The target is an S-type pyocin domain-containing protein from Pantoea, possibly just one domain of it.

Target sequence: MLSNSYGETNARGKYSGREYNKDKAGGPIQELDWRTASIDREGVDKVKLHTGRFGESSENTVMIDRLEKILTGELQATDTDKRFYTHEVRELERYRSLGVSDGSVPENNYEVWNNTHTATLEYYKLSSDEALLYAPEALNPLE

Starting binder, a 76-residue minibinder: QLSEAEKKRLLNRFLSGHEPEVRFFLQQFLNKVIGKDLTEAEVKKRFEDYVEKQKMVDITDEIIEAKTKLVMELKQ

Here is the predicted structure of the unmutated complex.
């Protein structure tokens, strides 16, 4: 029976409601604002690196395509694009702070993801609503 | 024998309700068990062990029970 299948948690995200371990989340939470995001090549490459560690997903593929078009000027960034971009960049930074090599999948993979993901949502006062990070077309794939 | 469309629907249901990263972790579990000759109880036990080893806070006992049944349908 896995009634206590959750990892060691000691906090709950104020905005996300997610349980996590704040001491294993890659550092203290800061108050940040996605609206000031400056989407550039270096950051998009970081997004690709970090999302790629979790395999391919249609949601991430669509969002990355949007980011590439934003870099070329073909598309204007929305608030959702900025939230996705900053979230993925900051989550990668937390992985690096925990000593996880770029692109690697650590042994306690879900725990590392949950702690860093939750802490990153708290940076920006975001709930767990996927529509905050993913454009409608990313959430409704063509297949 | 399941059609490809039926397999896709079952897979989508198995992964449904989770963020992309969680779906990745669930897919990895599925890949470990789908080709093995396992009973429902054995799949459930392996799922429970996977959830504990990975510290999957999003995956409750009720979810494990329901998704185990979907694995068994996919294995047919």
């Amino acid at each position: 029976m896995l009634s206590n299948s959750y990892g060691e948690t000691n906090a709950r995200g104020k905005y996300s409601g997610r349980e996590y371990n704040k001491d294993k989340a890659g550092g203290p939470i800061q108050e940040l604002d996605w609206r000031t995001a400056s989407i550039d090549r270096e950051g998009v490459d970081k997004v690709k690196l970090h999302t790629g560690r979790f395999g391919e997903s249609s949601e991430n593929t669509v969002m990355i395509d949007r980011l590439e078009k934003i870099l070329t000027g073909e598309l204007q960034a929305t608030d959702t694009d900025k939230r996705f971009y900053t979230h993925e960049v900051r989550e990668l930074e937390r992985y690096r702070s925990l000593g996880v090599s770029d692109g690697s999948v650590p042994e306690n993979n879900y725990e590392v993801w949950n702690n860093t993901h939750t802490a990153t949502l708290e940076y920006y006062k975001l709930s767990s609503d996927e529509a905050l990070l993913y454009a409608p077309e990313a959430l409704n794939p063509l297949e | 024998q399941l059609s490809e469309a039926e397999k896709k629907r079952l897979l989508n249901r198995f992964l449904s309700g989770h963020e992309p990263e969680v779906r990745f972790f669930l897919q990895q579990f599925l890949n470990k068990v789908i080709g093995k000759d396992l009973t429902e109880a054995e799949v459930k036990k392996r799922f429970e062990d996977y959830v504990e080893k990975q510290k999957m806070v999003d995956i409750t006992d009720e979810i494990i029970e329901a998704k185990t049944k979907l694995v068994m349908e996919l294995k047919q």

The site centres on the target's aromatic Phe54, Tyr110 and Trp113, bordered by charged residues including Arg18, Glu59 and Glu88. The binder meets it with helix 2, the end of helix 3 and the adjoining loops. All structures and binding changes here are computed predictions, not measurements. Every replacement is made in the binder, on the current lead.

The first candidate is p.Ser3Thr, at a loop position with no steady target contact. For this variant, predicted affinity relative to the starting design rises, and it becomes the current lead. Thr3 also stays off the target. Elsewhere, binder Lys53 gains packing against target Tyr6, and binder Gln54 against target Asn108 and Tyr110, while some other contacts lapse. How so distant a replacement helps is unclear.

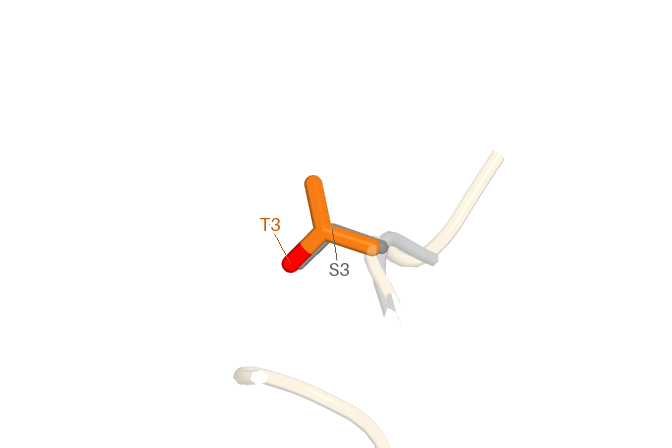
The p.Ser3Thr site, old binder overlaid on the new pose, with the old side chain gray, the new orange and no target residue (otherwise blue) near enough to draw. In every panel, a dashed line is a polar contact in that particular model; the text counts only contacts that most of the models share.

Next, p.Arg23Ala/p.Phe24Trp/p.Phe25Leu changes an arginine salt-bridged to target Glu59 and two rings that between them cover target Phe54, Tyr110 and Trp113. This variant is predicted to be a far weaker binder than the current lead. It cannot be placed reliably, plausibly because the charge pair and the aromatic fit are disturbed together.

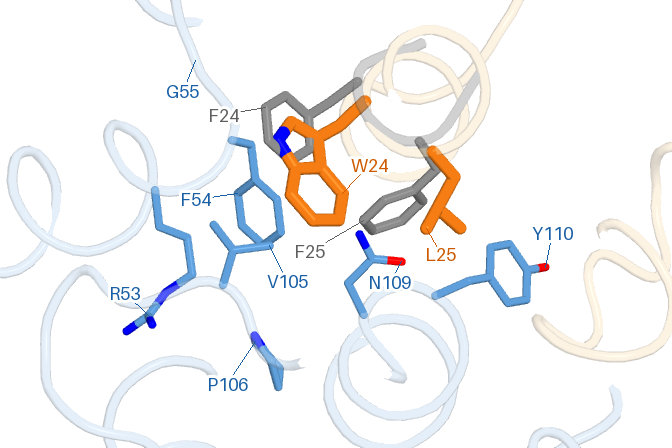
The p.Phe24Trp/p.Phe25Leu replacements on the earlier pose, with target Phe54, Val105 and Tyr110.

In p.Lys55Gly, a loop lysine resting against target Gly7 loses its side chain. Modelled binding deteriorates, and the pose becomes uncertain. In this background, glycine may loosen the loop with nothing to compensate.

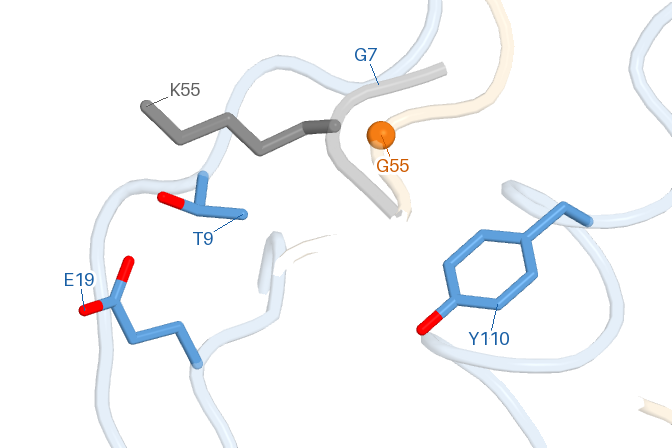
The p.Lys55Gly replacement on the earlier pose, with target Gly7, Thr9, Glu19 and Tyr110.

The candidate p.Glu21Leu/p.Phe25Val/p.Lys53Arg alters two residues packed against target Phe54 and Trp113, plus the lysine on target Tyr6. The way I read the prediction, this is a large loss for binding. No dependable pose emerges. Leucine would relieve the like-charge approach to target Glu88 and Glu91, but valine may be too small to stand in for a ring.

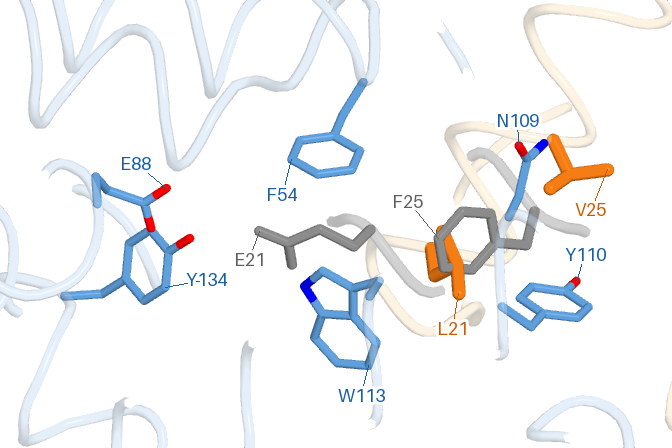
The p.Glu21Leu/p.Phe25Val replacements among target Phe54, Glu88, Tyr110 and Trp113.

With p.Glu21Tyr/p.Phe24Tyr/p.Lys53Met, the same glutamate and lysine change along with the ring touching target Phe54, Gly55 and Val105. Taken as a set, these appear to strongly disfavor predicted binding. The placement is unresolved even though binder Phe25 remains; the tyrosines may crowd the site.

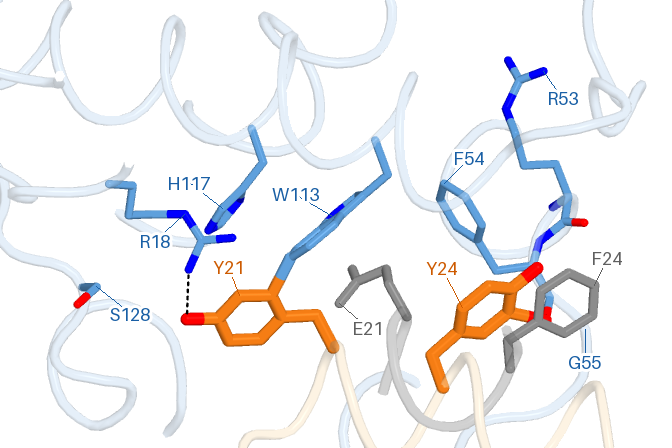
The p.Glu21Tyr/p.Phe24Tyr replacements near target Arg53, Phe54, Gly55 and Trp113.

In p.Val22Trp/p.Phe24Leu/p.Phe25Leu, the valine against target Trp113 grows and both rings on target Phe54 become aliphatic. Against the target, this form is predicted to perform far worse than the current lead. Its contacts cannot be assigned, but moving bulk along the helix likely spoils the shape match.

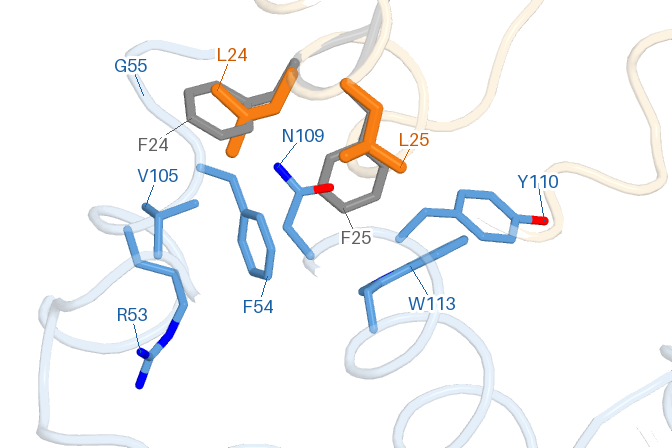
The p.Phe24Leu/p.Phe25Leu replacements on the earlier pose, with target Phe54, Tyr110 and Trp113.

The set p.Phe24Tyr/p.Phe25Arg/p.Lys53Arg replaces those rings again, with the lysine on target Tyr6. Its computed affinity relative to the current lead falls sharply, with no trustworthy pose. Burying arginine among aromatic residues could be costly, though its effect is not isolated.

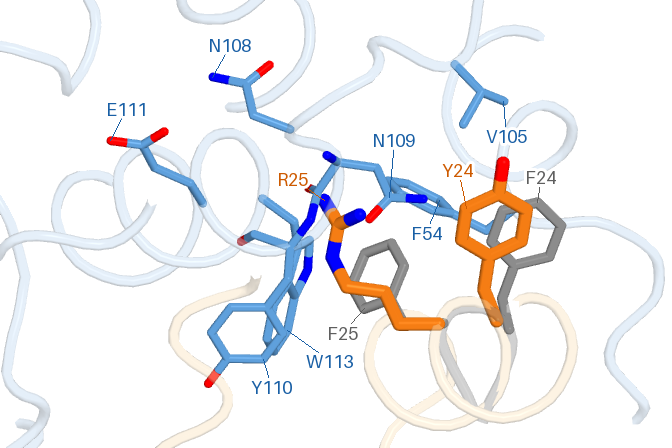
The p.Phe24Tyr/p.Phe25Arg replacements on the earlier pose, with target Phe54, Asn109, Tyr110 and Trp113.

The single replacement p.Val57Lys changes a loop residue whose backbone hydrogen-bonds to target Tyr110. This variant is expected to be a much weaker binder than the current lead. Its position on the target is uncertain, and since lysine offers the same backbone, the old contact does not explain why.

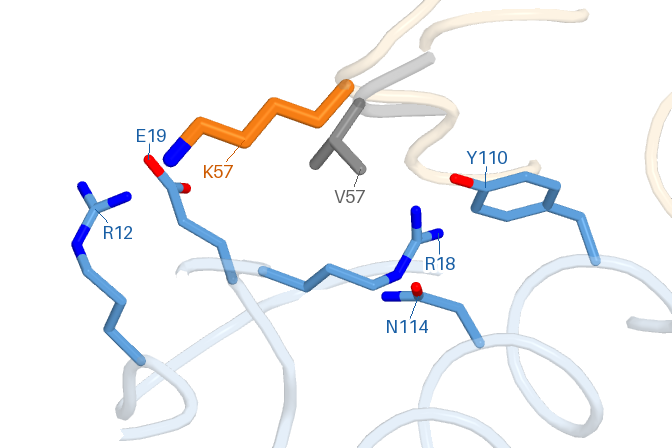
The p.Val57Lys replacement on the earlier pose, with target Arg12, Arg18, Glu19 and Tyr110.

In p.Gly35Val, a loop glycine with no steady target contact acquires a branched side chain. Predicted binding improves greatly, and this becomes the current lead. Val35 makes no lasting contact either, but binder Tyr50 now hydrogen-bonds to target Asn109, and binder Val22 and Lys55 meet target Tyr110 and Glu8, respectively. Binder Lys53 leaves target Tyr6. Valine may stiffen the loop and so help position the helices.

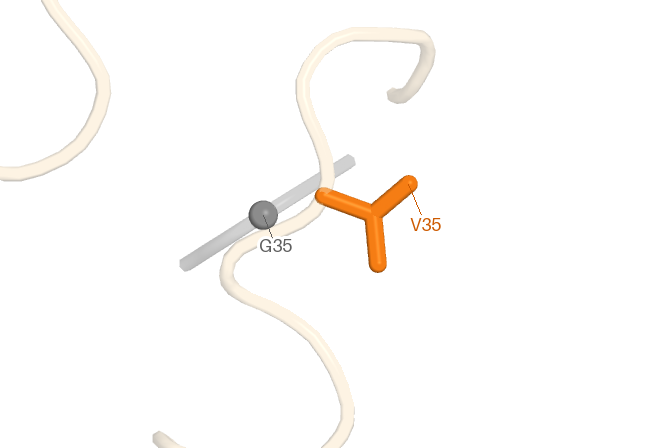
The p.Gly35Val site, with no target residue close enough to draw.

The candidate p.Arg23Ser/p.Tyr50Gln/p.Lys55Phe replaces the partners of target Glu59 and Asn109, and the lysine now touching target Ser5 and Glu8. As I see it, this is a heavy loss for modelled binding. No clear pose results, perhaps because several polar anchors change at once.

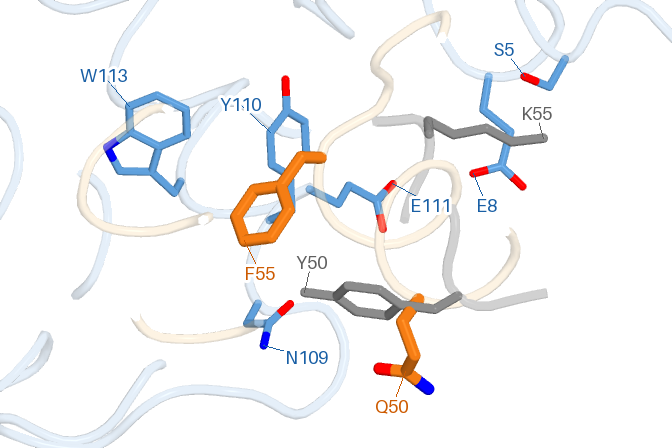
The p.Tyr50Gln/p.Lys55Phe replacements on the earlier pose, with target Ser5, Glu8 and Asn109.

Now p.Lys55Gly is tried where the lysine hydrogen-bonds to the backbone of target Ser5 and lies against target Glu8. Taken on its own, it appears to strongly disfavor computed binding. The complex is poorly defined, suggesting that the lysine helps tether this version of the loop.

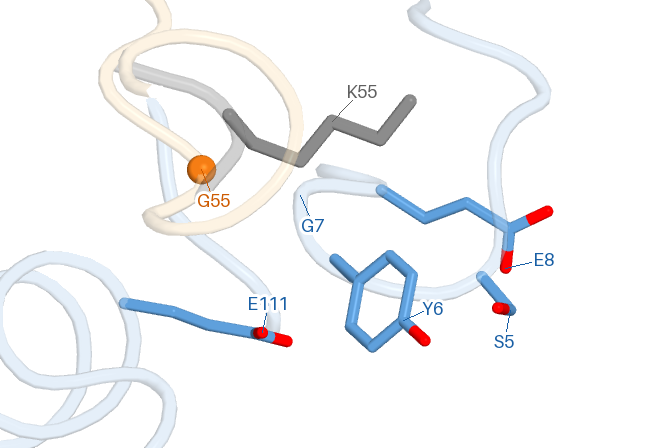
The p.Lys55Gly replacement beside target Ser5, Gly7, Glu8 and Glu111.

In p.Glu21Ile/p.Arg23Met/p.Lys55Gln, neutral residues replace charged ones touching target Trp113, Glu59 and Glu8, respectively. This form performs far worse than the current lead in the prediction. It has no reliable pose; losing the salt bridge may contribute, but the effects cannot be separated.

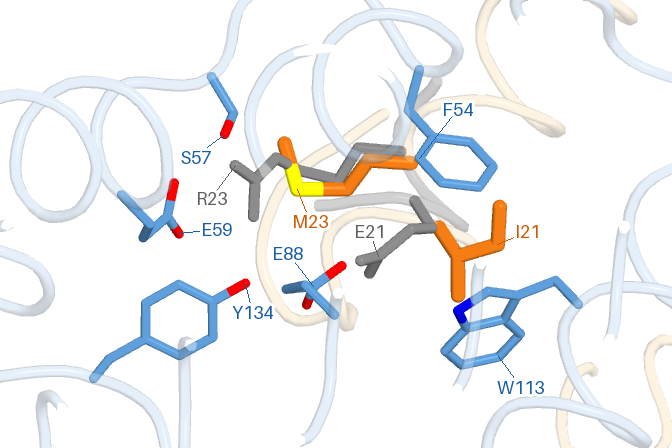
The p.Glu21Ile/p.Arg23Met replacements on the earlier pose, with target Phe54, Glu59, Glu88 and Trp113.

The set p.Glu6Gln/p.Ser16Ala/p.Thr68Val falls in helix 1, a loop and helix 4, all without steady target contact. Predicted affinity relative to the current lead rises, and all three are carried forward. The new residues also stay clear of the target, while binder Glu19 no longer approaches target Glu130 and binder Asp58 loses its salt bridge to target Arg18. Reduced repulsion may help, but the contacts give no firm explanation.

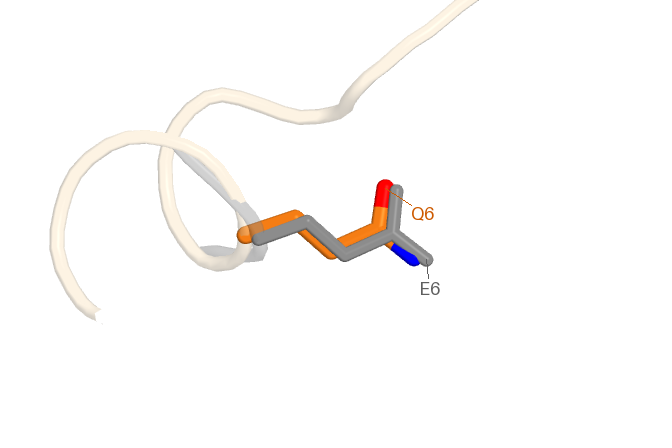
The p.Glu6Gln site, with no target residue within drawing range.

On this background, p.Lys55Gly removes a lysine salt-bridged to target Glu8. The variant is modelled as a far weaker binder than the current lead. Gly55 only grazes the target, binder Tyr50 loses its hydrogen bond to target Asn109, and binder Gln54 leaves target Asn108 and bonds differently to target Glu111. The lost charge pair seems to go uncompensated.

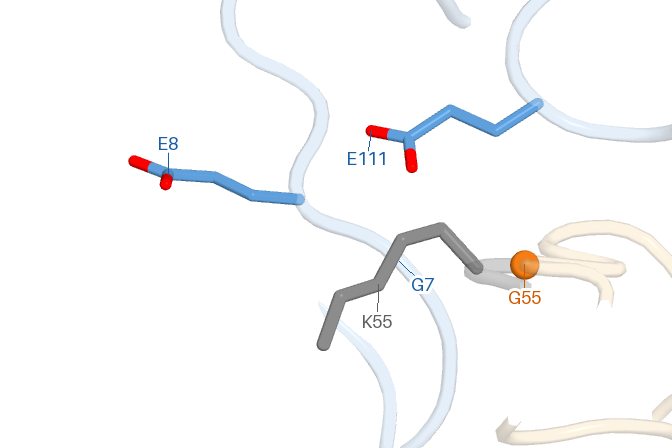
The p.Lys55Gly replacement near target Gly7, Glu8 and Glu111.

The candidate p.Glu4Ala/p.Lys55Gly/p.Val57Lys changes a helix 1 glutamate off the interface, the lysine paired with target Glu8, and a valine now against target Glu19. Expected binding improves, and this becomes the current lead. Ala4 has no steady contact and Gly55 merely brushes the target, but Lys57 lies against target Thr9 and Glu19, and binder Lys53 gains a backbone-to-backbone hydrogen bond with target Gly7. Both loop replacements fare poorly alone, although p.Val57Lys is isolated only on an earlier lead. Glycine may let the loop bring the new lysine toward an acidic partner; a contribution from Ala4 cannot be excluded.

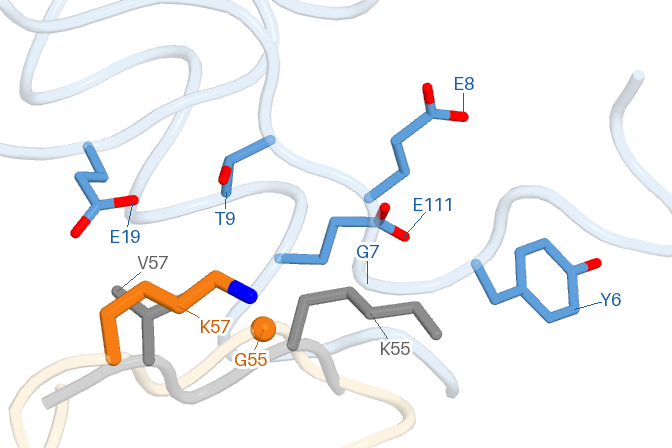
The p.Lys55Gly/p.Val57Lys replacements with target Gly7, Glu8, Thr9 and Glu19.

Next, p.Arg23Ala shortens the helix 2 arginine that pairs with target Glu59. To my eye, this is a large loss for predicted binding. Ala23 makes no steady contact, and binder Gln54 loses a hydrogen bond to target Asn109. The salt bridge probably anchors this edge of the aromatic patch.

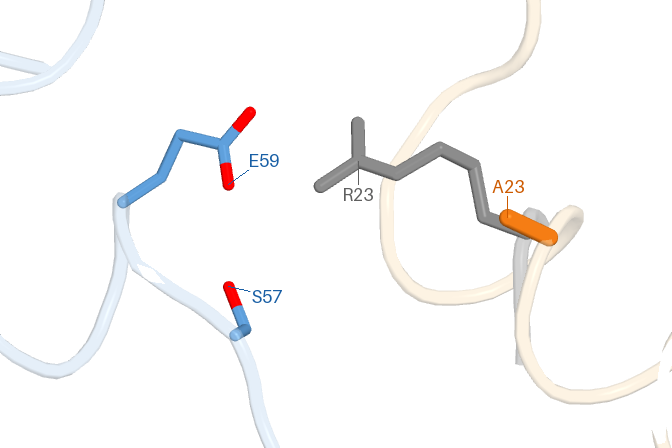
The p.Arg23Ala replacement opposite target Ser57 and Glu59.

In p.Phe25Tyr, a hydroxyl is added to the ring nestled among target Phe54, Val105, Asn109, Tyr110 and Trp113. Taken on its own, it appears to strongly disfavor modelled binding. Tyr25 hydrogen-bonds to target Asn109 and still touches Tyr110, but loses the target's Phe54, Val105 and Trp113, while binder Gln28 loses its own bond to that asparagine. The hydroxyl likely draws the ring out of its hydrophobic seat.

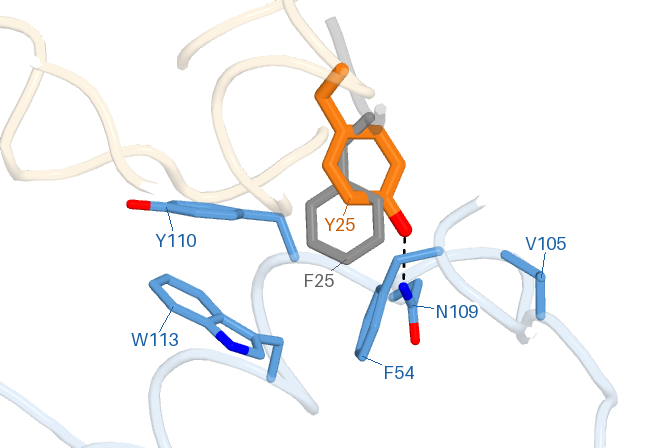
The p.Phe25Tyr replacement among target Phe54, Val105, Asn109, Tyr110 and Trp113.

The best design overall carries p.Ser3Thr/p.Glu4Ala/p.Glu6Gln/p.Ser16Ala/p.Gly35Val/p.Lys55Gly/p.Val57Lys/p.Thr68Val. It is predicted to bind far better than the start, with a confidently modelled interface.

Its sequence: QLTAAQKKRLLNRFLAGHEPEVRFFLQQFLNKVIVKDLTEAEVKKRFEDYVEKQGMKDITDEIIEAKVKLVMELKQ

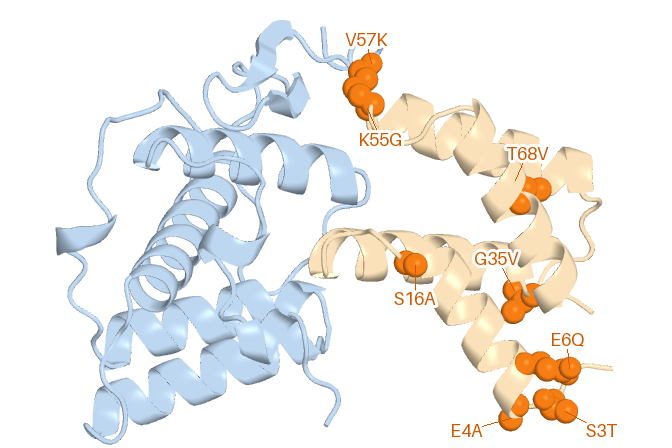
The whole final complex, target pale blue and binder pale orange, with side chains that differ from the start as orange spheres.

The predictions favor a binder that keeps helix 2 as it is. The clearest preferences are phenylalanine at binder position 25, seated among target Phe54, Tyr110 and Trp113, and arginine at 23, paired with target Glu59. Binder Pro20, Glu21, Val22 and Phe24 complete that face, though none is tested alone. Beside it, the modelled interface uses hydrogen-bonding side chains at binder Gln28, Tyr50 and Gln54 to hold target Asn109 and nearby backbone. Binder Met56 covers target Tyr110, and binder Glu19 pairs with target Arg18.

In the loop after helix 3, the predictions favor binder Gly55 and Lys57 together, as seen alongside Ala4, and disfavor either alone. Positions off the interface also deserve attention, above all valine at binder position 35. They argue against removing the arginine's salt bridge, adding polarity at position 25, or replacing several helix 2 contact residues at once.